The nanobody covered a patch of a DUF4446 domain-containing protein from Armatimonadota where several strands meet two loops and the start of a helix. Aromatic and aliphatic side chains lay there among acidic and basic ones.

Target: MEQKLAELEGRSTRLENALAVSKRHLGLVRYDAFDDVGGNQSFTMAVYDDAGNGAVLTSIIGRTDCRVYCKPLVNGRSERDLSQEEQRAIREAKAAGPKPILSPE

Starting nanobody: DVQLQASGGGSVQAGGSLRLSCVASQNISNIFIVGWYRQVPGSQRERVALIIYDIIEYAGSVEGRFTISRDNAKNSIYLQMNNLKPEDSAVYYCRAGSSTSYWGQGTQVTVSS

Predicted complex (target, then binder):
């Protein structure tokens, strides 16, 4: 009994430590960056762990090209100023808990 | 919402220069696409010069002659146009934004031979 409890406590601690560094915060903002391209295929996405370590990615779809920009996040901060879309994606990533994936209606 | 006021257009002879200014009604430092477009009547609006984050792009027809810049402290976007040609005659519009776009009202540039 006492050996099993200690084993479970150790496993729980390892799981908590693993969760703390997991990139479990994801925010996504989709849009059209150019007026000659539709479909909301451009996006800004933030992905980071509980300590705010991760990255913010922006993909911009043009008529003939796609451009990708990446900013690292360290402790929730970027070395470069964040755009309003990057700030929004970071806020969306911070929102509590997973949302239902079933039909919203 | 951001309002953009474009100015600096006018008439100039070929080979001349003009500097366009676009002033935003509020801070635009967090807007990652800014630029200038132009339109000739009967044609689609075309990109002239863009700043996307810290990367600058020019249309091939103006590269080497036009210089775009932004001054976030003054909420302003500029287009320095040198060695102007009659083909550059158009209404010039400034733009700020990406997920939401804000447009200036346009300023006429006329280049005579």
């Amino acid at each position: 009994m006492e050996q099993k409890l200690a084993e479970l406590e150790g496993r729980s601690t390892r799981l908590e430590n693993a969760l703390a560094v997991s990139k479990r915060h994801l925010g996504l903002v989709r849009y059209d960056a150019f007026d000659d391209v539709g479909g909301n295929q451009s996006f800004t996405m933030a992905v980071y762990d509980d300590a705010g370590n991760g990255a913010v990615l922006t993909s911009i779809i043009g008529r003939t090209d796609c451009r990708v920009y990446c900013k690292p996040l360290v402790n929730g901060r970027s070395e470069r100023d964040l755009s309003q879309e990057e700030q929004r994606a970071i806020r969306e990533a911070k929102a509590a808990g997973p949302k239902p994936i079933l039909s919203p209606e | 919402d951001v309002q953009l006021q474009a100015s600096g257009g006018g008439s100039v002879q070929a080979g001349g220069s003009l500097r366009l200014s676009c002033v935003a009604s509020q801070n635009i430092s967090n807007i990652f696409i800014v630029g200038w477009y132009r339109q000739v009547p009967g044609s689609q609006r075309e990109r002239v010069a863009l700043i996307i984050y810290d990367i600058i792009e020019y249309a091939g027809s103006v590269e080497g002659r036009f210089t775009i810049s932004r001054d976030n402290a003054k909420n302003s976007i500029y287009l320095q146009m040198n060695n102007l040609k009659p083909e550059d005659s158009a209404v010039y519009y400034c733009r700020a934004g990406s997920s939401t776009s804000y447009w200036g009202q346009g300023t006429q540039v006329t280049v005579s031979s």

All structures and binding effects described here came from computer modelling, not experiment. Residues are numbered sequentially along each chain, not by an antibody scheme. Each step mutated the template, the best binder so far, and was judged against it.

## Step 1: Positions 33 and 98

I33→M with S98→K was computed to be strongly unfavorable. Binder I33 had grazed target A33 and I60, while S98 had rested on target Y31 and hydrogen-bonded to E85. The variant could not be placed reliably, leaving the cause unclear.

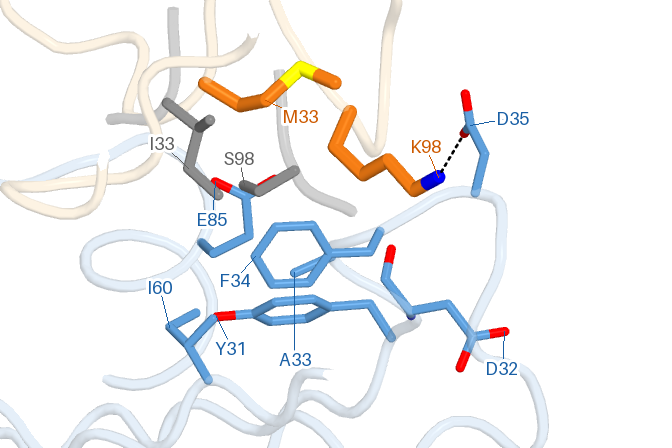
S98→K and I33→M near target Y31, A33, I60 and E85, with old side chains gray, new ones orange and target residues blue. Each close-up shows one of several predicted models, with close polar atoms joined by dashes; the text follows the consensus of the predictions, so the two can differ.

## Step 2: Positions 29 and 52

S29→R with I52→A was predicted to bind better and became the template. Binder S29 had lacked a steady partner, but arginine formed a salt bridge with target D81. Position 52 traded target Y69 for F34 as the pose shifted. Charge pairing plausibly helped, though neither mutation was tested alone.

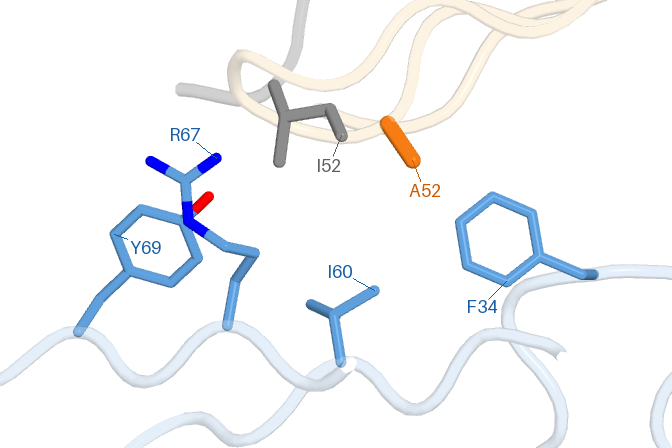
I52→A beside target F34, I60, R67 and Y69.

## Step 3: Positions 32, 53 and 54

Together, F32→V, Y53→F and D54→S ranked far lower. Binder F32 had lain along target D81 to S83, Y53 had hydrogen-bonded to target S83 and E86, and D54 had paired with target R67. No dependable pose emerged, but phenylalanine lacks the hydroxyl for tyrosine's bonds.

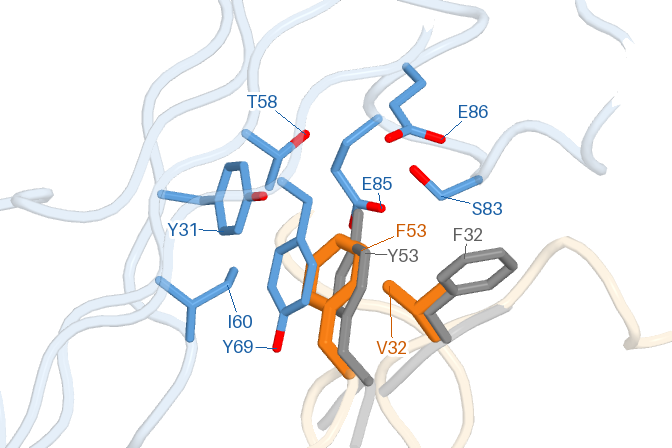
Y53→F and F32→V among target T58, I60, Y69, S83 and E86.

## Step 4: Positions 54 and 98

D54→S with S98→I ranked higher, and both were carried forward. Binder S54 replaced the salt bridge to target R67 with a hydrogen bond and added a backbone bond to Y69. Binder I98 gave up serine's bond to target E85 and lay against Y31. A hydrocarbon side chain on an aromatic ring may have outweighed the polar losses.

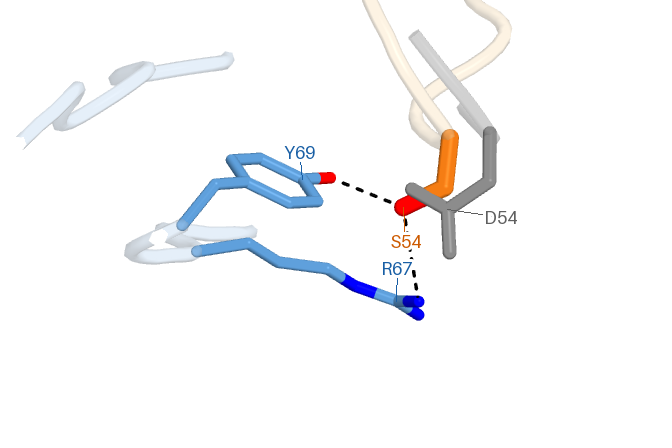
D54→S beside target R67 and Y69.

## Step 5: Positions 33 and 54

The pair I33→P and S54→A was predicted to bind much worse. Proline scarcely reached target A33, which isoleucine had pressed against, and alanine kept only the backbone bond to target Y69. Binder R29 and N30 also lost contacts with target D81 and Q84, respectively, suggesting that proline had distorted CDR1.

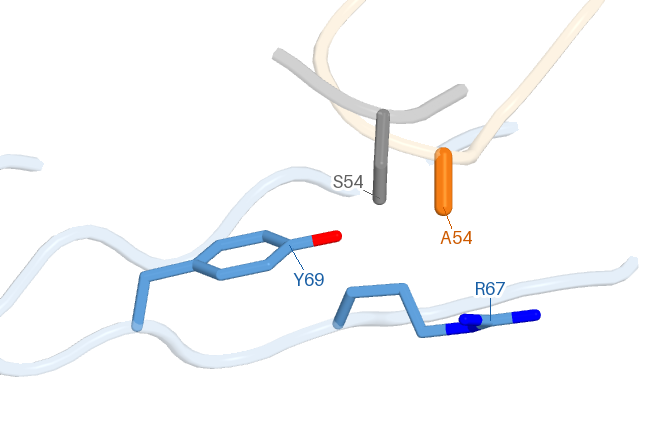
S54→A next to target R67 and Y69.

## Step 6: Positions 32, 33 and 55

F32→G, I33→M and I55→T were computed to be favorable together and gave the next template. The pose shifted, and glycine largely gave up phenylalanine's contacts with target D81 and S83. Binder position 33 moved from target A33 to F34, whose ring suits methionine's flexible, nonpolar chain.

Binder I55 had touched target F34, I60, D65 and R67, whereas T55 hydrogen-bonded to Y69, as did the backbone of binder A52. The gain may have come from this reseating as a whole.

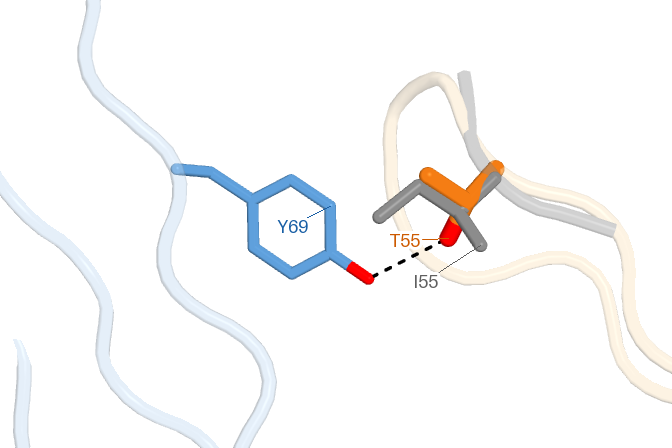
I55→T near target Y69, with the old binder laid onto the new pose.

## Step 7: Positions 31 and 99

I31→Y with S99→Y ranked lower. The binder's new Y31 reached target Q84, where isoleucine had no steady contact. Binder Y99 spread onto target V29 and R88 but lacked serine's side-chain bonds to E85 and R88. Its bulk may have disturbed neighboring I98, which left target I60.

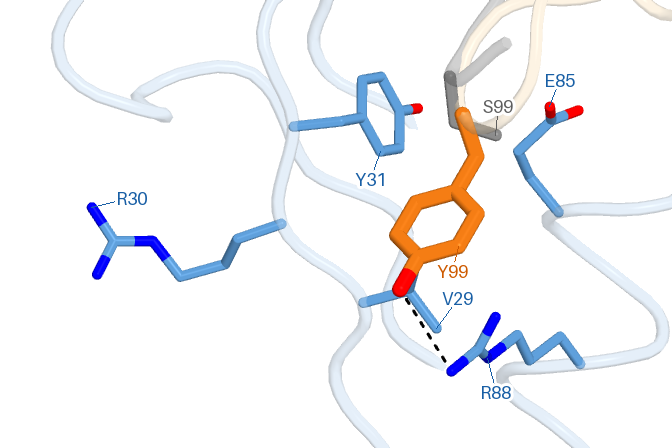
S99→Y among target V29, Y31, E85 and R88.

## Step 8: Positions 53 and 55

Y53→N with T55→V was predicted to bind far worse. Binder Y53 had nestled among target T58, I60, Y69, S83 and E86, but the shorter asparagine only touched Y69 and bonded to K71. Valine, shaped like threonine but without its hydroxyl, lost hold of target Y69. Either loss could have been responsible.

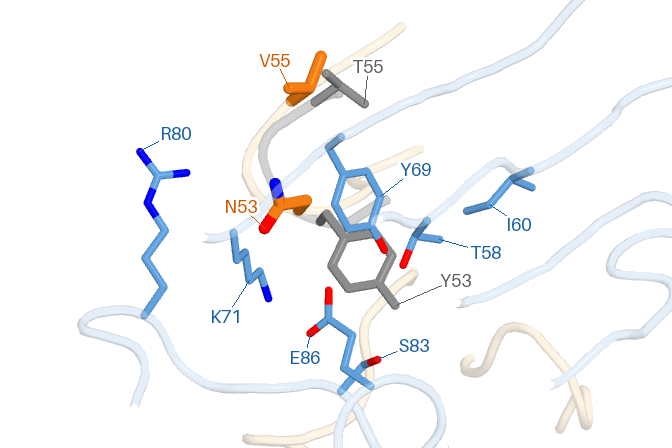
Y53→N and T55→V near target T58, I60, Y69, K71, S83 and E86.

## Step 9: Positions 30 and 98

N30→R with I98→T ranked about level, and the template stayed. Binder R30 preserved the hydrogen bonds to the backbone of target L82 and Q84 while exchanging S83 for Q87. Binder T98 retained only target Y31, but M33 now reached target I60 and A33, perhaps compensating.

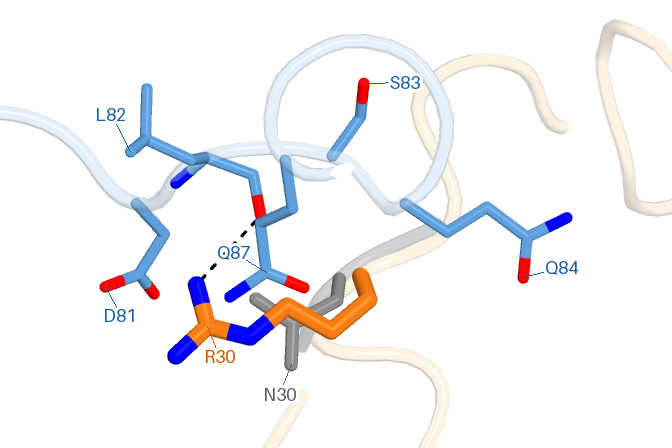
N30→R alongside target L82, S83, Q84 and Q87.

## Step 10: Positions 50 and 99

Introducing L50→R and S99→R was computed to be highly unfavorable. Binder L50 had leaned on target F34, and S99 had bonded to target E85 and R88. The variant's position was uncertain, but a charge beside F34 or an arginine near R88 could each have been costly.

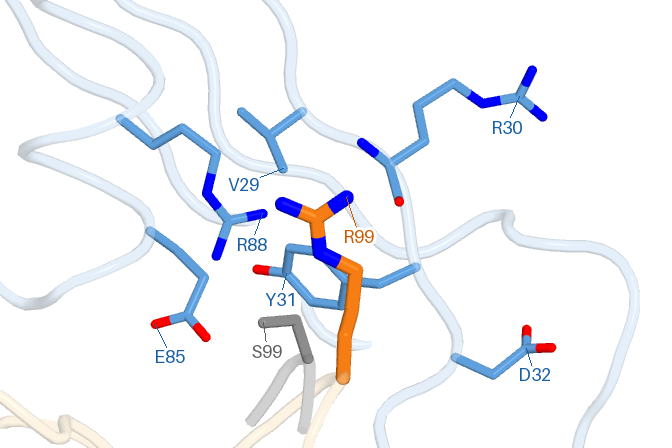
S99→R near target Y31, E85 and R88, with the variant laid onto the template's pose.

## Step 11: Positions 55 and 99

T55→S with S99→A left predicted binding essentially unchanged and was not adopted. Binder S55 kept the hydrogen bond to target Y69, so threonine's methyl seemed dispensable. Binder A99 lost the side-chain bonds to target E85 and R88 but kept its backbone bond to E85 and its contact with Y31. Small size apparently mattered more here than the hydroxyl.

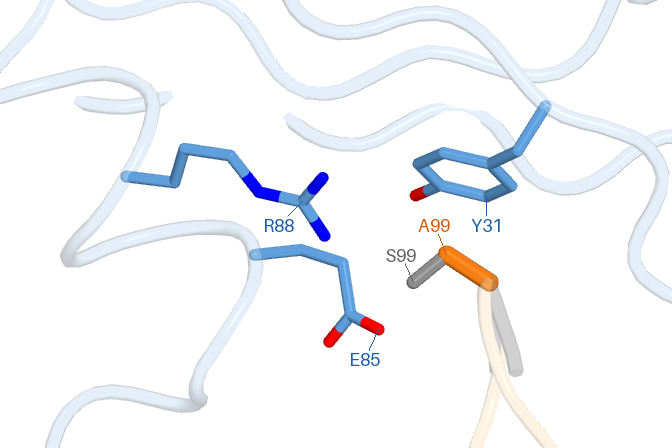
S99→A beside target Y31, E85 and R88.

## Step 12: Positions 29 and 33

Reverting with R29→S and M33→I ranked much lower. Binder R29 had touched target D81 and M33 target F34, and without them no trustworthy pose was found. The starting binder had carried both replacements, so their effect evidently depended on the surrounding sequence.

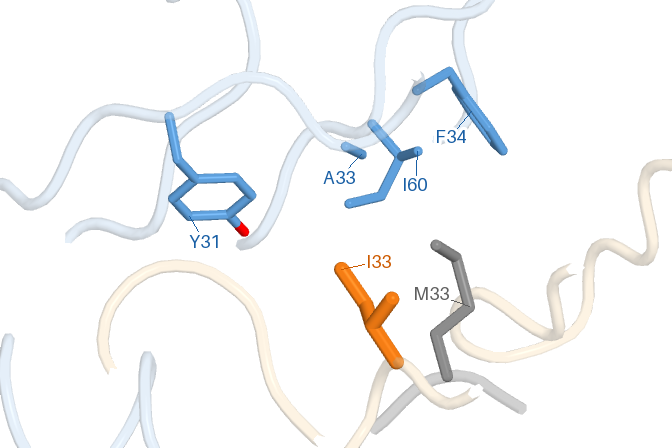
M33→I near target Y31, A33, F34 and I60.

## Step 13: Positions 52 and 100

A52→L with T100→V was computed to be roughly neutral and was set aside. Binder L52 kept the backbone bond to target Y69 and added packing on I60, R67 and Y69, while position 100 still only brushed target E85. Binder Y53 and I98 both lost target I60, which may have cancelled any gain.

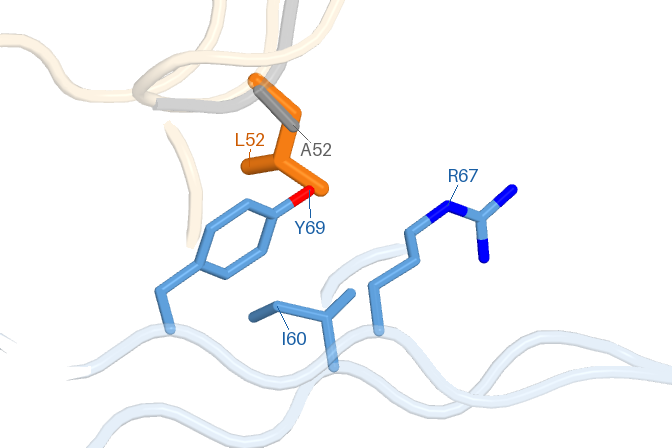
A52→L against target I60, R67 and Y69.

## Step 14: Positions 33 and 98

Much weaker binding was predicted for M33→V with I98→S. Binder M33 had met target F34, and I98 had covered target Y31, I60 and E85. The variant had no credible placement, possibly because both shorter side chains offered too little nonpolar surface.

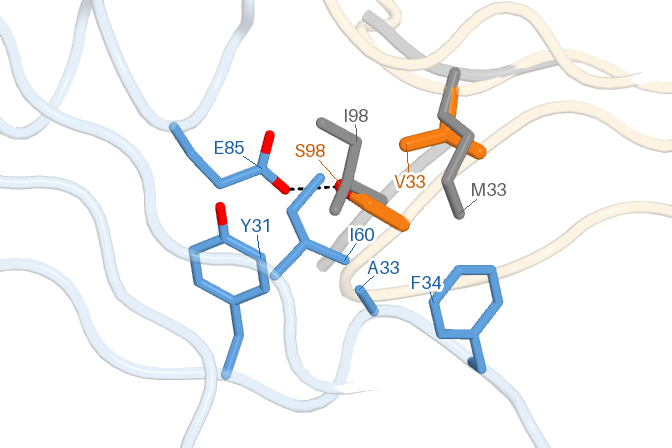
I98→S and M33→V near target Y31, F34, I60 and E85.

## Step 15: Positions 29 and 53

R29→S with Y53→F ranked far below the template. Binder F53 kept tyrosine's packing but could not hydrogen-bond to target T58 or S83. Binder S29 hardly reached target D81, and N30 lost its bond to target L82. The T58 bond had also vanished in the neutral steps, so the losses along D81 to S83 were likelier causes.

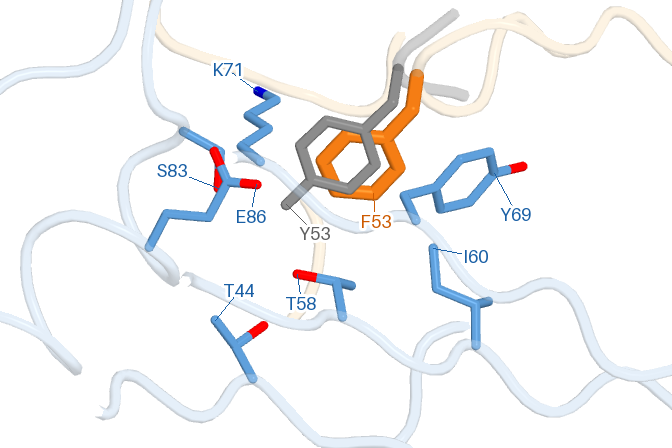
Y53→F among target T58, I60, Y69, S83 and E86.

## Step 16: Positions 54, 55 and 98

The combination of S54→G, T55→I and I98→V was computed to be very unfavorable. Binder S54, by now marginal, had little contact to lose. Binder I55 touched target Y69 without threonine's hydrogen bond, and V98 fell short of target I60. Binder A52 also lost its bond to Y69 and L50 left target F34, suggesting a loosened CDR2.

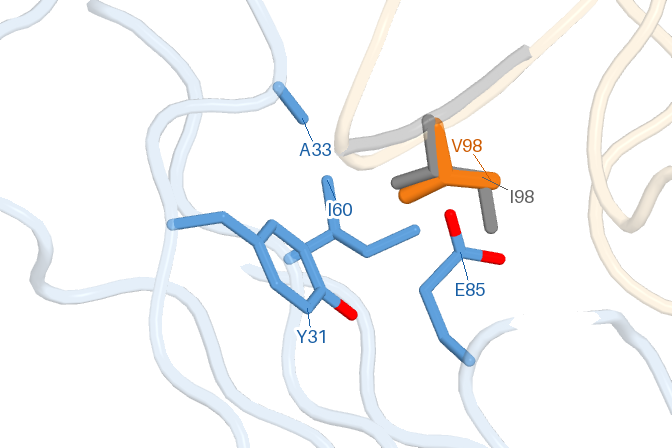
I98→V beside target Y31, I60 and E85.

## Step 17: Positions 55 and 98

T55→I with I98→S was predicted to bind far worse. It removed the binder hydroxyl that had bonded to target Y69 and the hydrocarbon that had covered target Y31 and I60. Without a reliable pose, these losses could not be weighed separately.

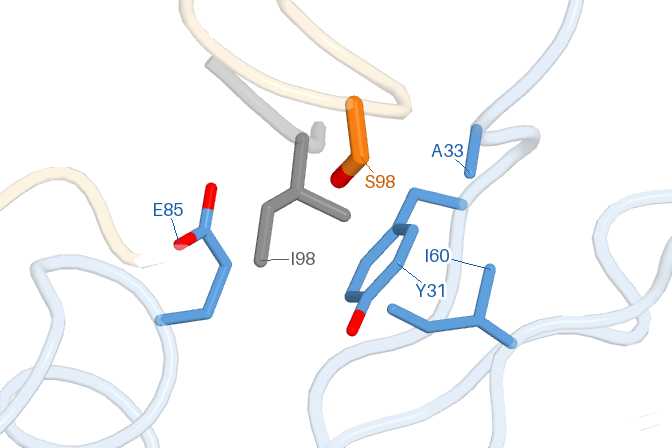
I98→S near target Y31, I60 and E85, with the variant overlaid on the template's pose.

## Step 18: Positions 53 and 99

Y53→R with S99→P ranked far lower, and its placement was unresolved. Arginine put a flexible cation where the binder's ring had fitted among target T58, I60 and Y69. Proline lacks the amide hydrogen that S99 probably donated to target E85.

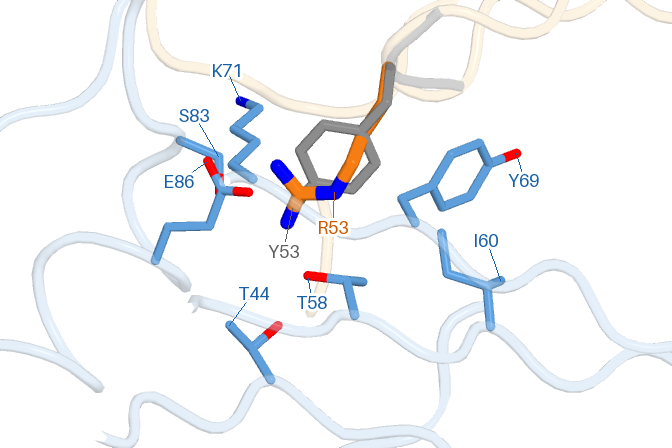
Y53→R near target T58, I60, Y69 and E86, with the variant laid onto the template's pose.

## Step 19: Positions 95, 98 and 99

R95→V, I98→W and S99→R together were computed to be strongly unfavorable. Binder V95 lost arginine's bond to the backbone of target A33. Binder W98 kept isoleucine's partners and added A33, while R99 abandoned target E85 and R88 for D32. The larger side chains apparently could not make up for the lost bonds.

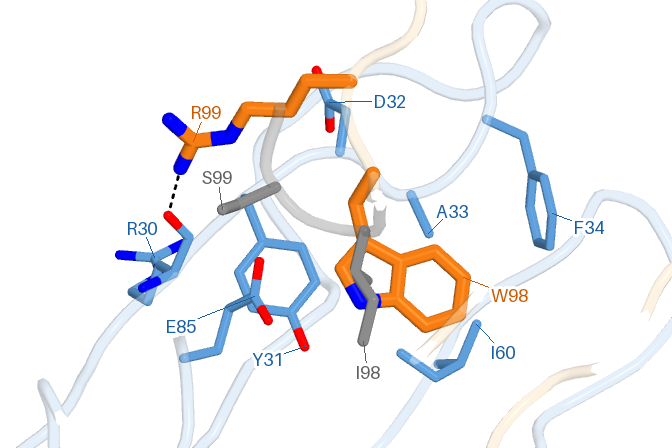
I98→W and S99→R among target Y31, D32, A33, I60 and E85.

## What the predictions favored

The best design came from step 6 and carried S29→R, F32→G, I33→M, I52→A, D54→S, I55→T and S98→I. It had a confidently modelled interface and was predicted to bind far better than the start.

Final nanobody: DVQLQASGGGSVQAGGSLRLSCVASQNIRNIGMVGWYRQVPGSQRERVALIAYSTIEYAGSVEGRFTISRDNAKNSIYLQMNNLKPEDSAVYYCRAGISTSYWGQGTQVTVSS

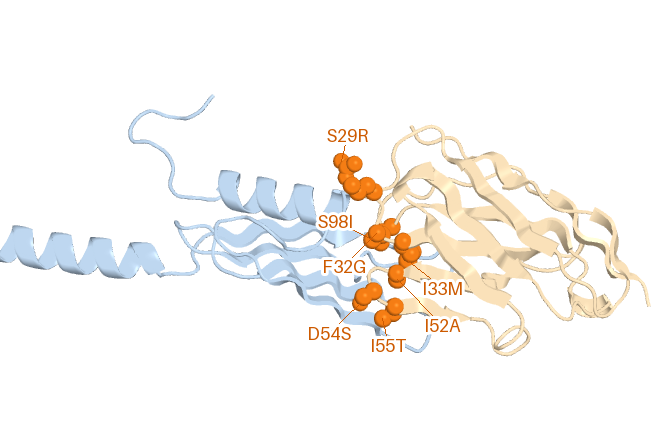
The final complex, with the target pale blue, the binder pale orange and side chains that differ from the start as orange spheres.

Because mutations came in groups, single-position preferences remained inferences. The predictions favored tyrosine at binder position 53, with its ring on target I60 and Y69 and its hydroxyl near S83, and serine or threonine at 55 to bond to Y69. They favored nonpolar cover for the target's aromatic rings: binder M33 and L50 on F34, and I98 on Y31, where threonine was also tolerated.

Around this core, they favored binder R29 beside target D81, R95 bonding to the backbone of target A33, and a small residue at 99 with its backbone bonded to target E85. Binder positions 30 and 52, which bonded to target L82 and Q84 and to Y69, respectively, accepted larger side chains.

On the template from step 6, the predictions argued against replacing binder Y53, removing the hydroxyl at 55, reverting R29, placing a β-branched residue at 33 or serine at 98, and putting a bulky residue or proline at 99.